The target is a type II toxin-antitoxin system HicA family toxin from Bacillales.

Target sequence: MSRIEKKFEKIIRSPDNTDWRELETLIKYYGCQVKEGRSHKIVFHKIRNRPLTISVHGGKVKTVYVKEIIKLIEEIREEDNYD

Starting nanobody, numbered sequentially along its chain: QVQLVESGGGLVQAGDSLRLSCAASGRTLIFIIMGWFRQAPGKERERVASIGLLGDNIDYADSVKGRFTISRDNAKRTLYLQMNTLKPEDTAVYYCAAKGPSGKTYWGQGTQVTVSS

Predicted structure:
């Protein structure tokens, strides 16, 4: 299994306890840009007109935001060719 | 490594229903998107429906909206297509497809669906 597949599996297996640094590594692999705020992360990808705001507390990300990130990744991959 | 196997196709009459299944096996079983495609003789392969990893982000071709329902069961590694109110125009080989985290696409062998009038 590739490194990105392992990170994805870890996040999916335990989404309610996701570390922001793990999630950040995943989204940067998919071409997202991240801007830092005090308690929020601003996630942008060119496929969307508006950024996604992620609350981070104690380095952890709640499941609702993990799911929003997974939806963004789905949209990114939906735009890919089927070869 | 990764194998997709379709089942549930067959010969039915217009107005009937069929349920297609696609079982996934292999080492890597995270599929960001899964979908059904179909190809009739002499035509290009077309997307019928797609569904995201979380079971949402669902899209249908206009020709099947309201008649077909896509779903997936990640615990069983299985994709489904419930096809209701079948028409002769739905006659095609139906293919299961899946995209992994890297964007690689995996295809099944296809299952024939034939709808007679």

Nothing here is measured: every structure and every effect on binding is a model's prediction.

Is the Gly100→Thr mutant predicted to bind more strongly than the starting design, our first incumbent? No, more weakly. In CDR3, Gly100 only grazes the target's Arg77. Threonine packs against and hydrogen-bonds to the target's Glu78, but the nanobody docks differently, which may cost more than the new bond earns.

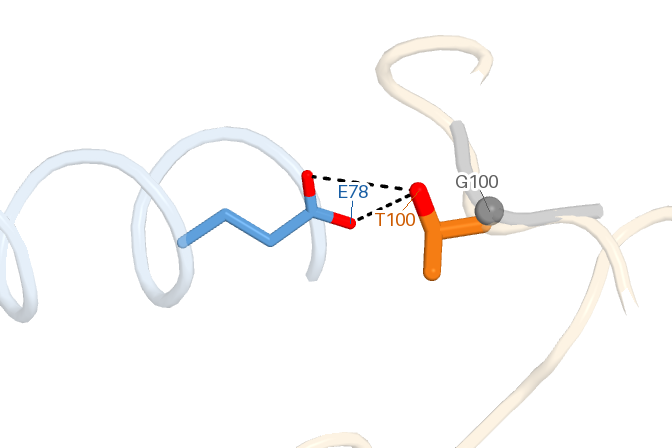
Gly100→Thr near target Glu78, with the old binder overlaid on the new pose, the old side chain gray, the new one orange and target residues blue. In every panel, a dashed line is a polar contact in that particular model; a bond that most other predictions lack is treated as absent in the text.

Does the Gly103→Lys mutant outperform the incumbent in predicted binding? No, it falls far short. This CDR3 glycine lightly touches the target's Arg77 and Asp80, and with lysine the model cannot place the binder reliably. The loop may need glycine's small size or backbone freedom.

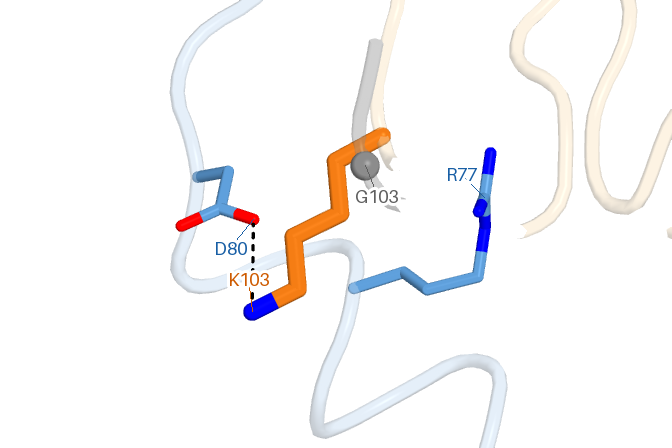
Gly103→Lys with target Arg77 and Asp80.

How is predicted binding affected by Leu53→Gln? Very negatively. Leu53 in CDR2 rests on the target's Phe8, Ile12, Ile70 and Glu74, and its backbone hydrogen-bonds to Glu74. The mutant has no trustworthy pose, probably because a polar amide suits this largely hydrophobic patch poorly.

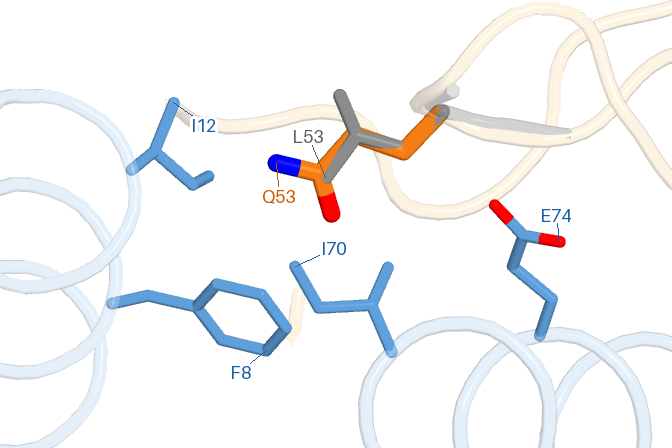
Leu53→Gln overlaid on the earlier pose, with target Phe8, Ile12, Ile70 and Glu74.

Is a mutant with Gly52→Glu, Asn57→Ile and Gly103→Glu expected to be a stronger binder than the incumbent? No, a far weaker one. In CDR2, Gly52 skims the target's Glu74, and Asn57 skims Glu74 and Glu75, while the binder's Gly103 lies by the target's Asp80. No clear docking emerges. Adding acids beside acids may be repulsive, though no substitution can be blamed individually.

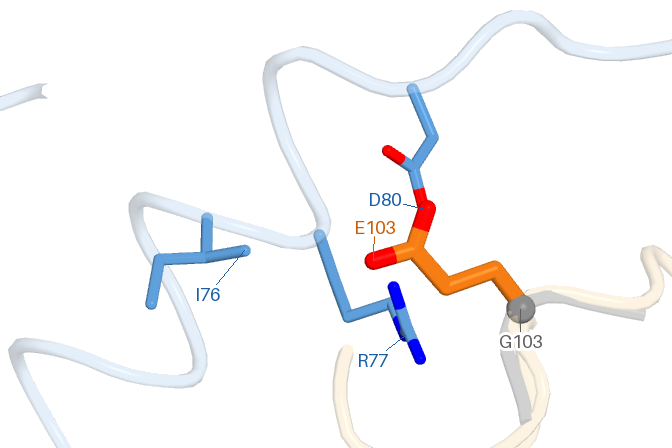
Gly103→Glu overlaid on the earlier pose, with target Ile76, Arg77 and Asp80.

Does the Thr105→Trp mutant beat the incumbent at binding in the model? No, it underperforms. Thr105 in CDR3 makes only glancing contact with the target's Asn81 and Tyr82. An indole could in principle stack on tyrosine, but the mutant's placement is uncertain, so perhaps the ring is too bulky here.

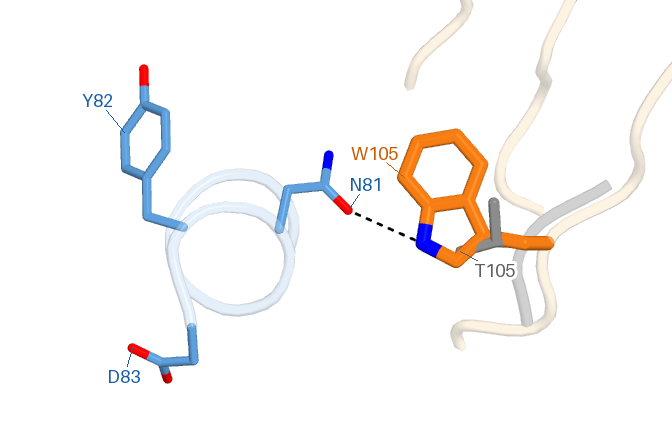
Thr105→Trp with target Asn81, Tyr82 and Asp83.

What do Thr28→Asn, Ile33→His and Leu53→His together do to computed binding? They weaken it greatly. In CDR1, Thr28 hardly meets the target's Met1 and Glu5, whereas Ile33 lies against its Glu74 and Glu78. The mutant yields no dependable complex. Putting polar rings in place of the binder's Ile33 and Leu53 plausibly spoils the packing, but the effects cannot be separated.

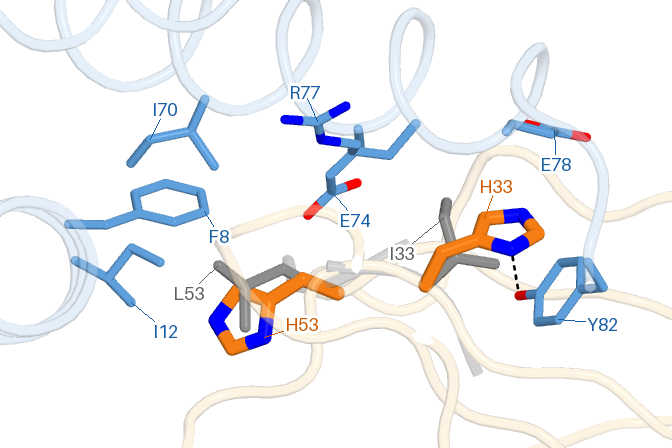
Ile33→His and Leu53→His with target Phe8, Ile12, Ile70, Glu74 and Glu78.

Is the Asn57→Arg mutant predicted to be a stronger binder than the incumbent? Yes, stronger, and it becomes the incumbent. Where asparagine hardly reached the target, arginine lies along its Glu74, Glu75 and Glu78. A long, positive side chain likely suits this acidic helix face. Elsewhere, the binder's Arg27 gains a salt bridge to the target's Glu5, Leu29 settles against the same glutamate, and Trp107 hydrogen-bonds to the backbone of the target's Tyr82.

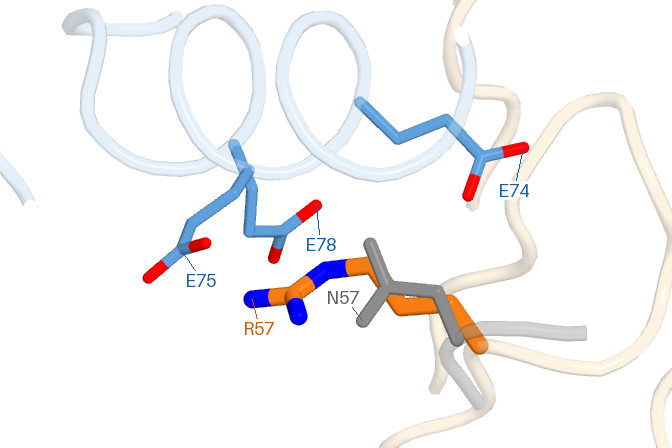
Asn57→Arg with target Glu74, Glu75 and Glu78.

Does Gly100→Thr, now alongside Arg57, outperform the incumbent in predicted binding? No, they perform alike, and the incumbent stays. This time threonine trades glycine's faint contact with the target's Arg77 for a hydrogen bond to its Glu5. The binder's Ser102 also bonds to Glu5, and Arg47 pairs with the target's Glu78. However, the binder's Arg27 and Leu29 release Glu5, and Ile33 leaves the target's Arg77, so gains and losses appear to cancel.

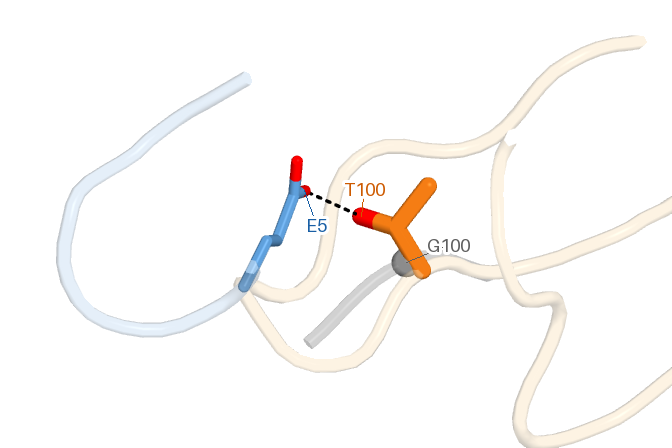
Gly100→Thr with target Glu5.

How is modelled binding affected by Ile33→Thr, Leu54→Arg and Gly100→Pro? It drops sharply. Thr33 gives up isoleucine's packing on the target's Glu74, Arg77 and Glu78. In CDR2, Leu54 covers the target's Lys67, Ile70 and Lys71, whereas arginine bridges to Glu74 but brings its charge close to Lys71. Pro100 adds a backbone hydrogen bond to the target's Arg77, while the binder's Ile32 loses the target's Ile73. Lost packing and repulsion may together outweigh the new bonds.

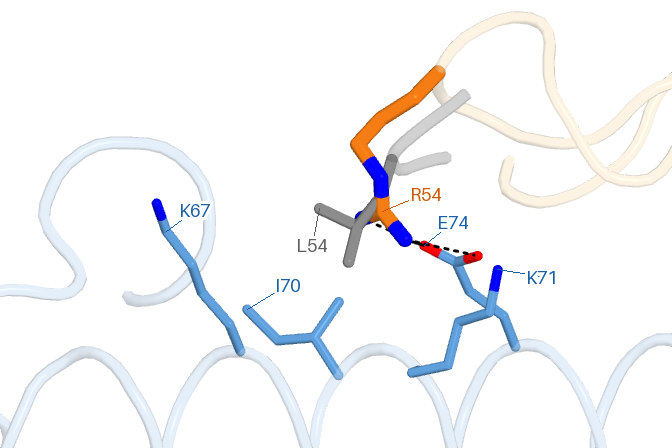
Leu54→Arg with target Lys67, Ile70, Lys71 and Glu74.

Is a mutant with Gly52→Asp, Asp56→Ser and Gly103→Ala computed to bind more strongly than the incumbent? No, far more weakly. The incumbent's Asp56 in CDR2 forms a salt bridge with the target's Lys71, despite sitting near its Glu74. Serine cannot keep that bridge, Asp52 would add an acid by Glu74, and alanine stiffens position 103. Any of these might explain why the model finds no settled arrangement.

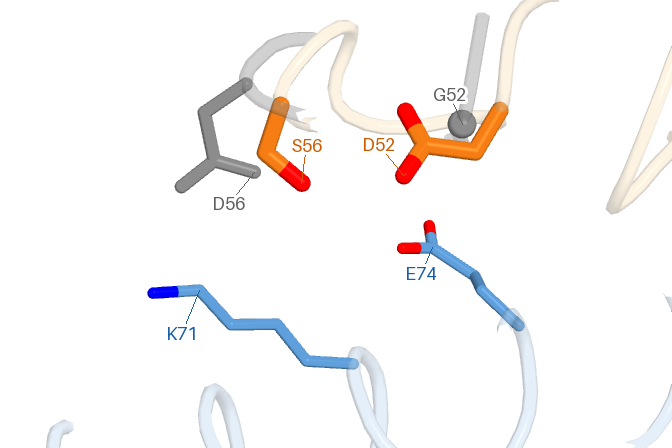
Asp56→Ser and Gly52→Asp with target Lys71 and Glu74.

Is the Leu54→Ser mutant expected to outperform the incumbent at binding? No, it underperforms. Serine keeps the backbone hydrogen bond to the target's Glu74 but loses leucine's packing on Lys67, Ile70 and Lys71. The binder's Trp107 also loses its bond to the target's Tyr82. Leucine's nonpolar bulk seems to matter beyond what the backbone supplies.

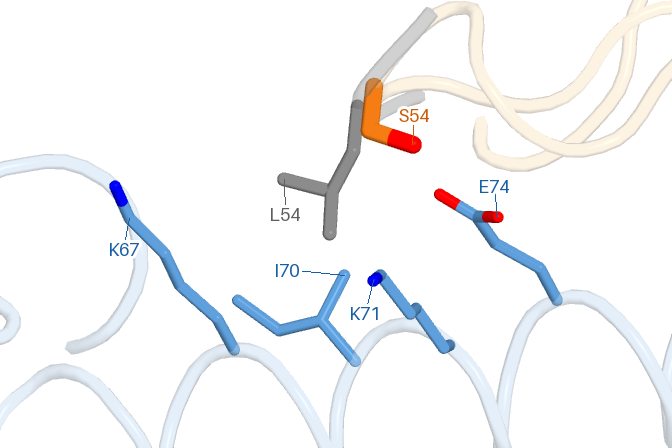
Leu54→Ser with target Lys67, Ile70, Lys71 and Glu74.

How does predicted binding respond to Ser50→Thr, Ala97→Lys and Ser102→His? Very negatively. Ser50 in CDR2 hydrogen-bonds to the target's Glu78. In CDR3, Ala97 sits against the target's Tyr82, and the backbone of Ser102 bonds to its Arg77. Each replacement is larger, and the mutant cannot be docked with confidence. Crowding is plausible, though its source is unresolved.

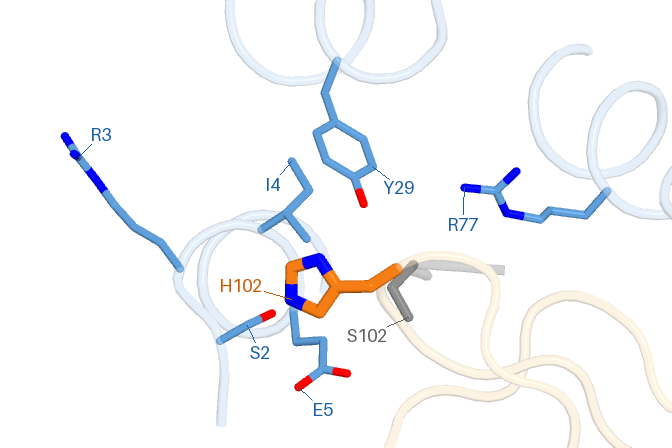
Ser102→His overlaid on the earlier pose, with target Ile4, Glu5, Tyr29 and Arg77.

Is a mutant with Arg27→Asn, Leu29→Lys and Gly100→Phe predicted to be a stronger binder than the incumbent? No, weaker. In CDR1, Asn27 loses arginine's salt bridge to the target's Glu5, and Lys29 gives up packing there to brush Met1 and Glu9. The binder's Phe100 and Ser102 take over at Glu5, and Arg47 pairs with the target's Glu78. That apparently fails to compensate, with the binder's Ile33, Lys99 and Pro101 also losing some packing.

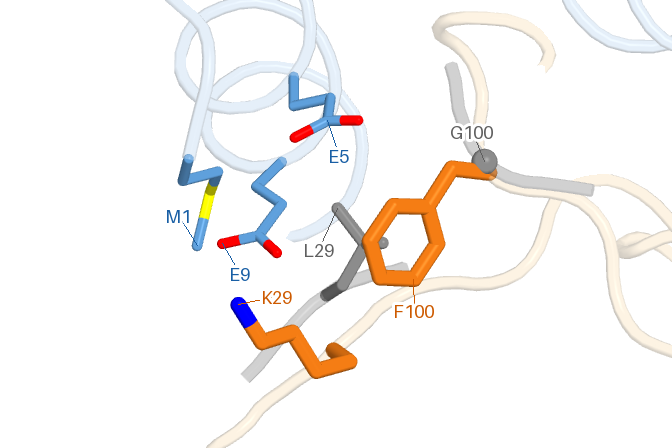
Leu29→Lys and Gly100→Phe with target Met1, Glu5 and Glu9.

Does the Leu54→Lys mutant outperform the incumbent in computed binding? No, it does much worse. Leucine nestles against the target's Ile70 and the flanking Lys67 and Lys71, while the mutant has no credible pose. A positive charge between these lysines is probably repelled, in keeping with the arginine tried here earlier.

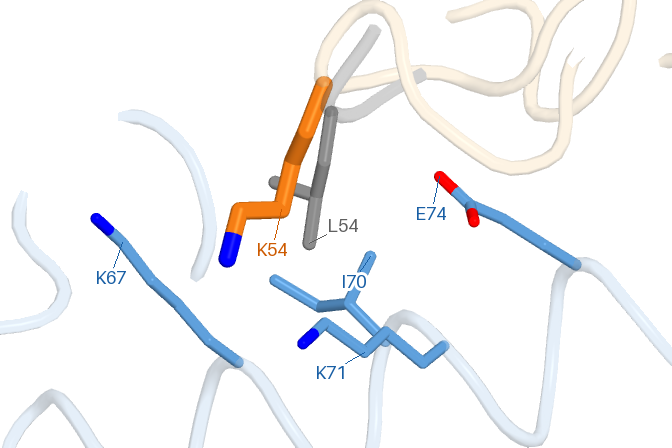
Leu54→Lys overlaid on the earlier pose, with target Lys67, Ile70, Lys71 and Glu74.

How is predicted binding affected by Ile32→Asp? It suffers badly. Ile32 in CDR1 fits against the target's Phe8, Ile73, Glu74 and Arg77. With aspartate, the docking becomes unreliable. Burying a carboxylate against hydrophobic residues and next to Glu74 is likely costly, even with Arg77 nearby.

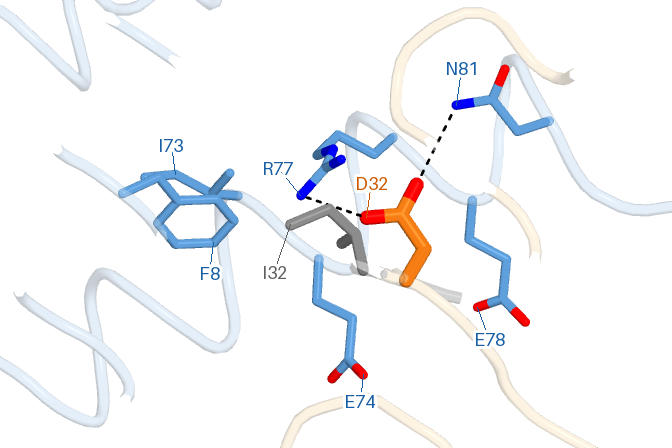
Ile32→Asp with target Phe8, Ile73, Glu74 and Arg77.

Is the Leu53→Arg mutant a stronger binder than the incumbent in the model? No, far weaker. The incumbent's leucine packs against the target's Phe8 and Ile12, and arginine leaves no well-defined complex. As with glutamine and histidine, the likely problem is a polar group on a hydrophobic patch.

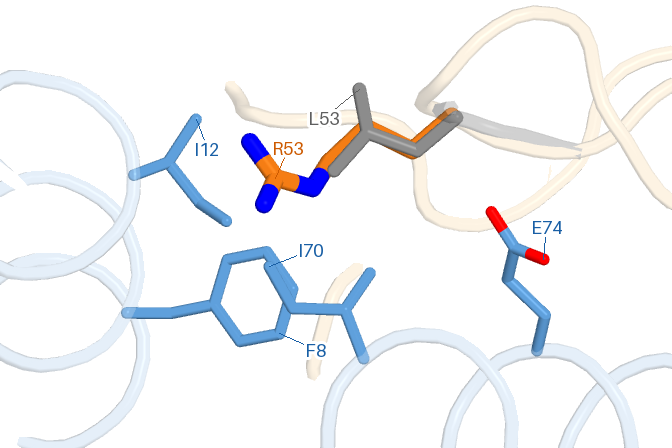
Leu53→Arg overlaid on the earlier pose, with target Phe8, Ile12, Ile70 and Glu74.

Does a mutant with Ile33→Val, Asp56→Glu and Gly100→Thr outperform the incumbent in predicted binding? Yes, it outperforms and takes its place. Val33 keeps contact with the target's Glu74 and Glu78 but not Arg77. The longer Glu56 retains the salt bridge to the target's Lys71, packs against it, and avoids aspartate's close approach to Glu74. Thr100 bonds to and packs on the target's Glu5, which the binder's Arg27 and Leu29 again release. The binder's Arg57 and Arg47 gain salt bridges to the target's Glu75 and Glu78, respectively. Since Thr100 alone makes little difference to this incumbent, the gain probably needs at least one of its companions.

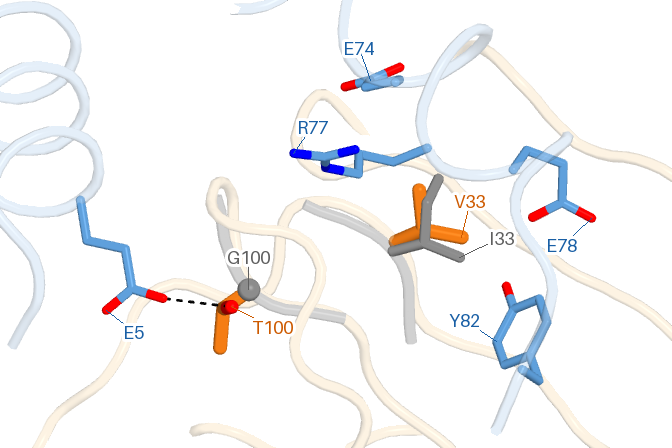
Ile33→Val and Gly100→Thr with target Glu5, Glu74, Arg77 and Glu78.

This mutant is the best design overall, carrying Ile33→Val, Asp56→Glu, Asn57→Arg and Gly100→Thr. It is predicted to bind far better than the starting nanobody, with a confidently modelled interface.

Final sequence: QVQLVESGGGLVQAGDSLRLSCAASGRTLIFIVMGWFRQAPGKERERVASIGLLGERIDYADSVKGRFTISRDNAKRTLYLQMNTLKPEDTAVYYCAAKTPSGKTYWGQGTQVTVSS

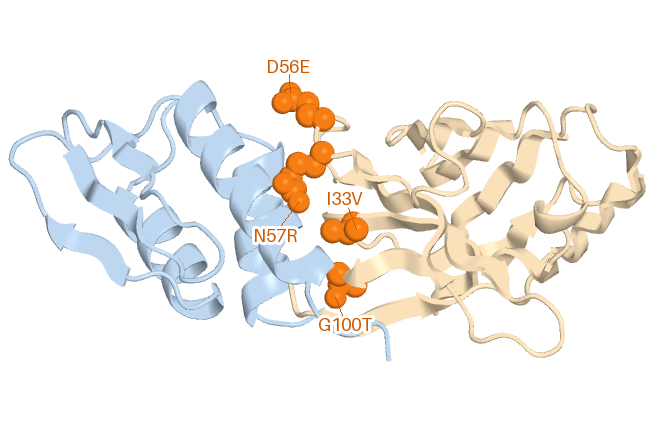
The final complex, with the target pale blue, the binder pale orange and side chains that differ from the start as orange spheres.

The predictions favor a hydrophobic center bordered by matched charges. The binder's Ile30, Ile32, Leu53 and Leu54 cover the target's Phe8, Ile12, Ile70 and Ile73, with backbone bonds from positions 53 and 54 to the target's Glu74. Around them, the binder's Glu56, Arg57 and Arg47 pair with the target's Lys71, Glu75 and Glu78, respectively. Val33 and Ser50 also meet Glu78.

In CDR3, the favored design uses small hydroxyl side chains at 100 and 102 to bond to the target's Glu5, though the value of Thr100 depends on context. The backbone of the binder's Pro101 and Ser102 holds the target's Arg77, while Phe37, Ala97, Lys99, Thr105 and Trp107 surround the target's Tyr82.

The predictions argue against polar or charged side chains at binder positions 32, 53 and 54, especially positive charge at 54, and against tryptophan at 105. They also favor keeping glycine at 103 and, on evidence from combined substitutions only, at 52.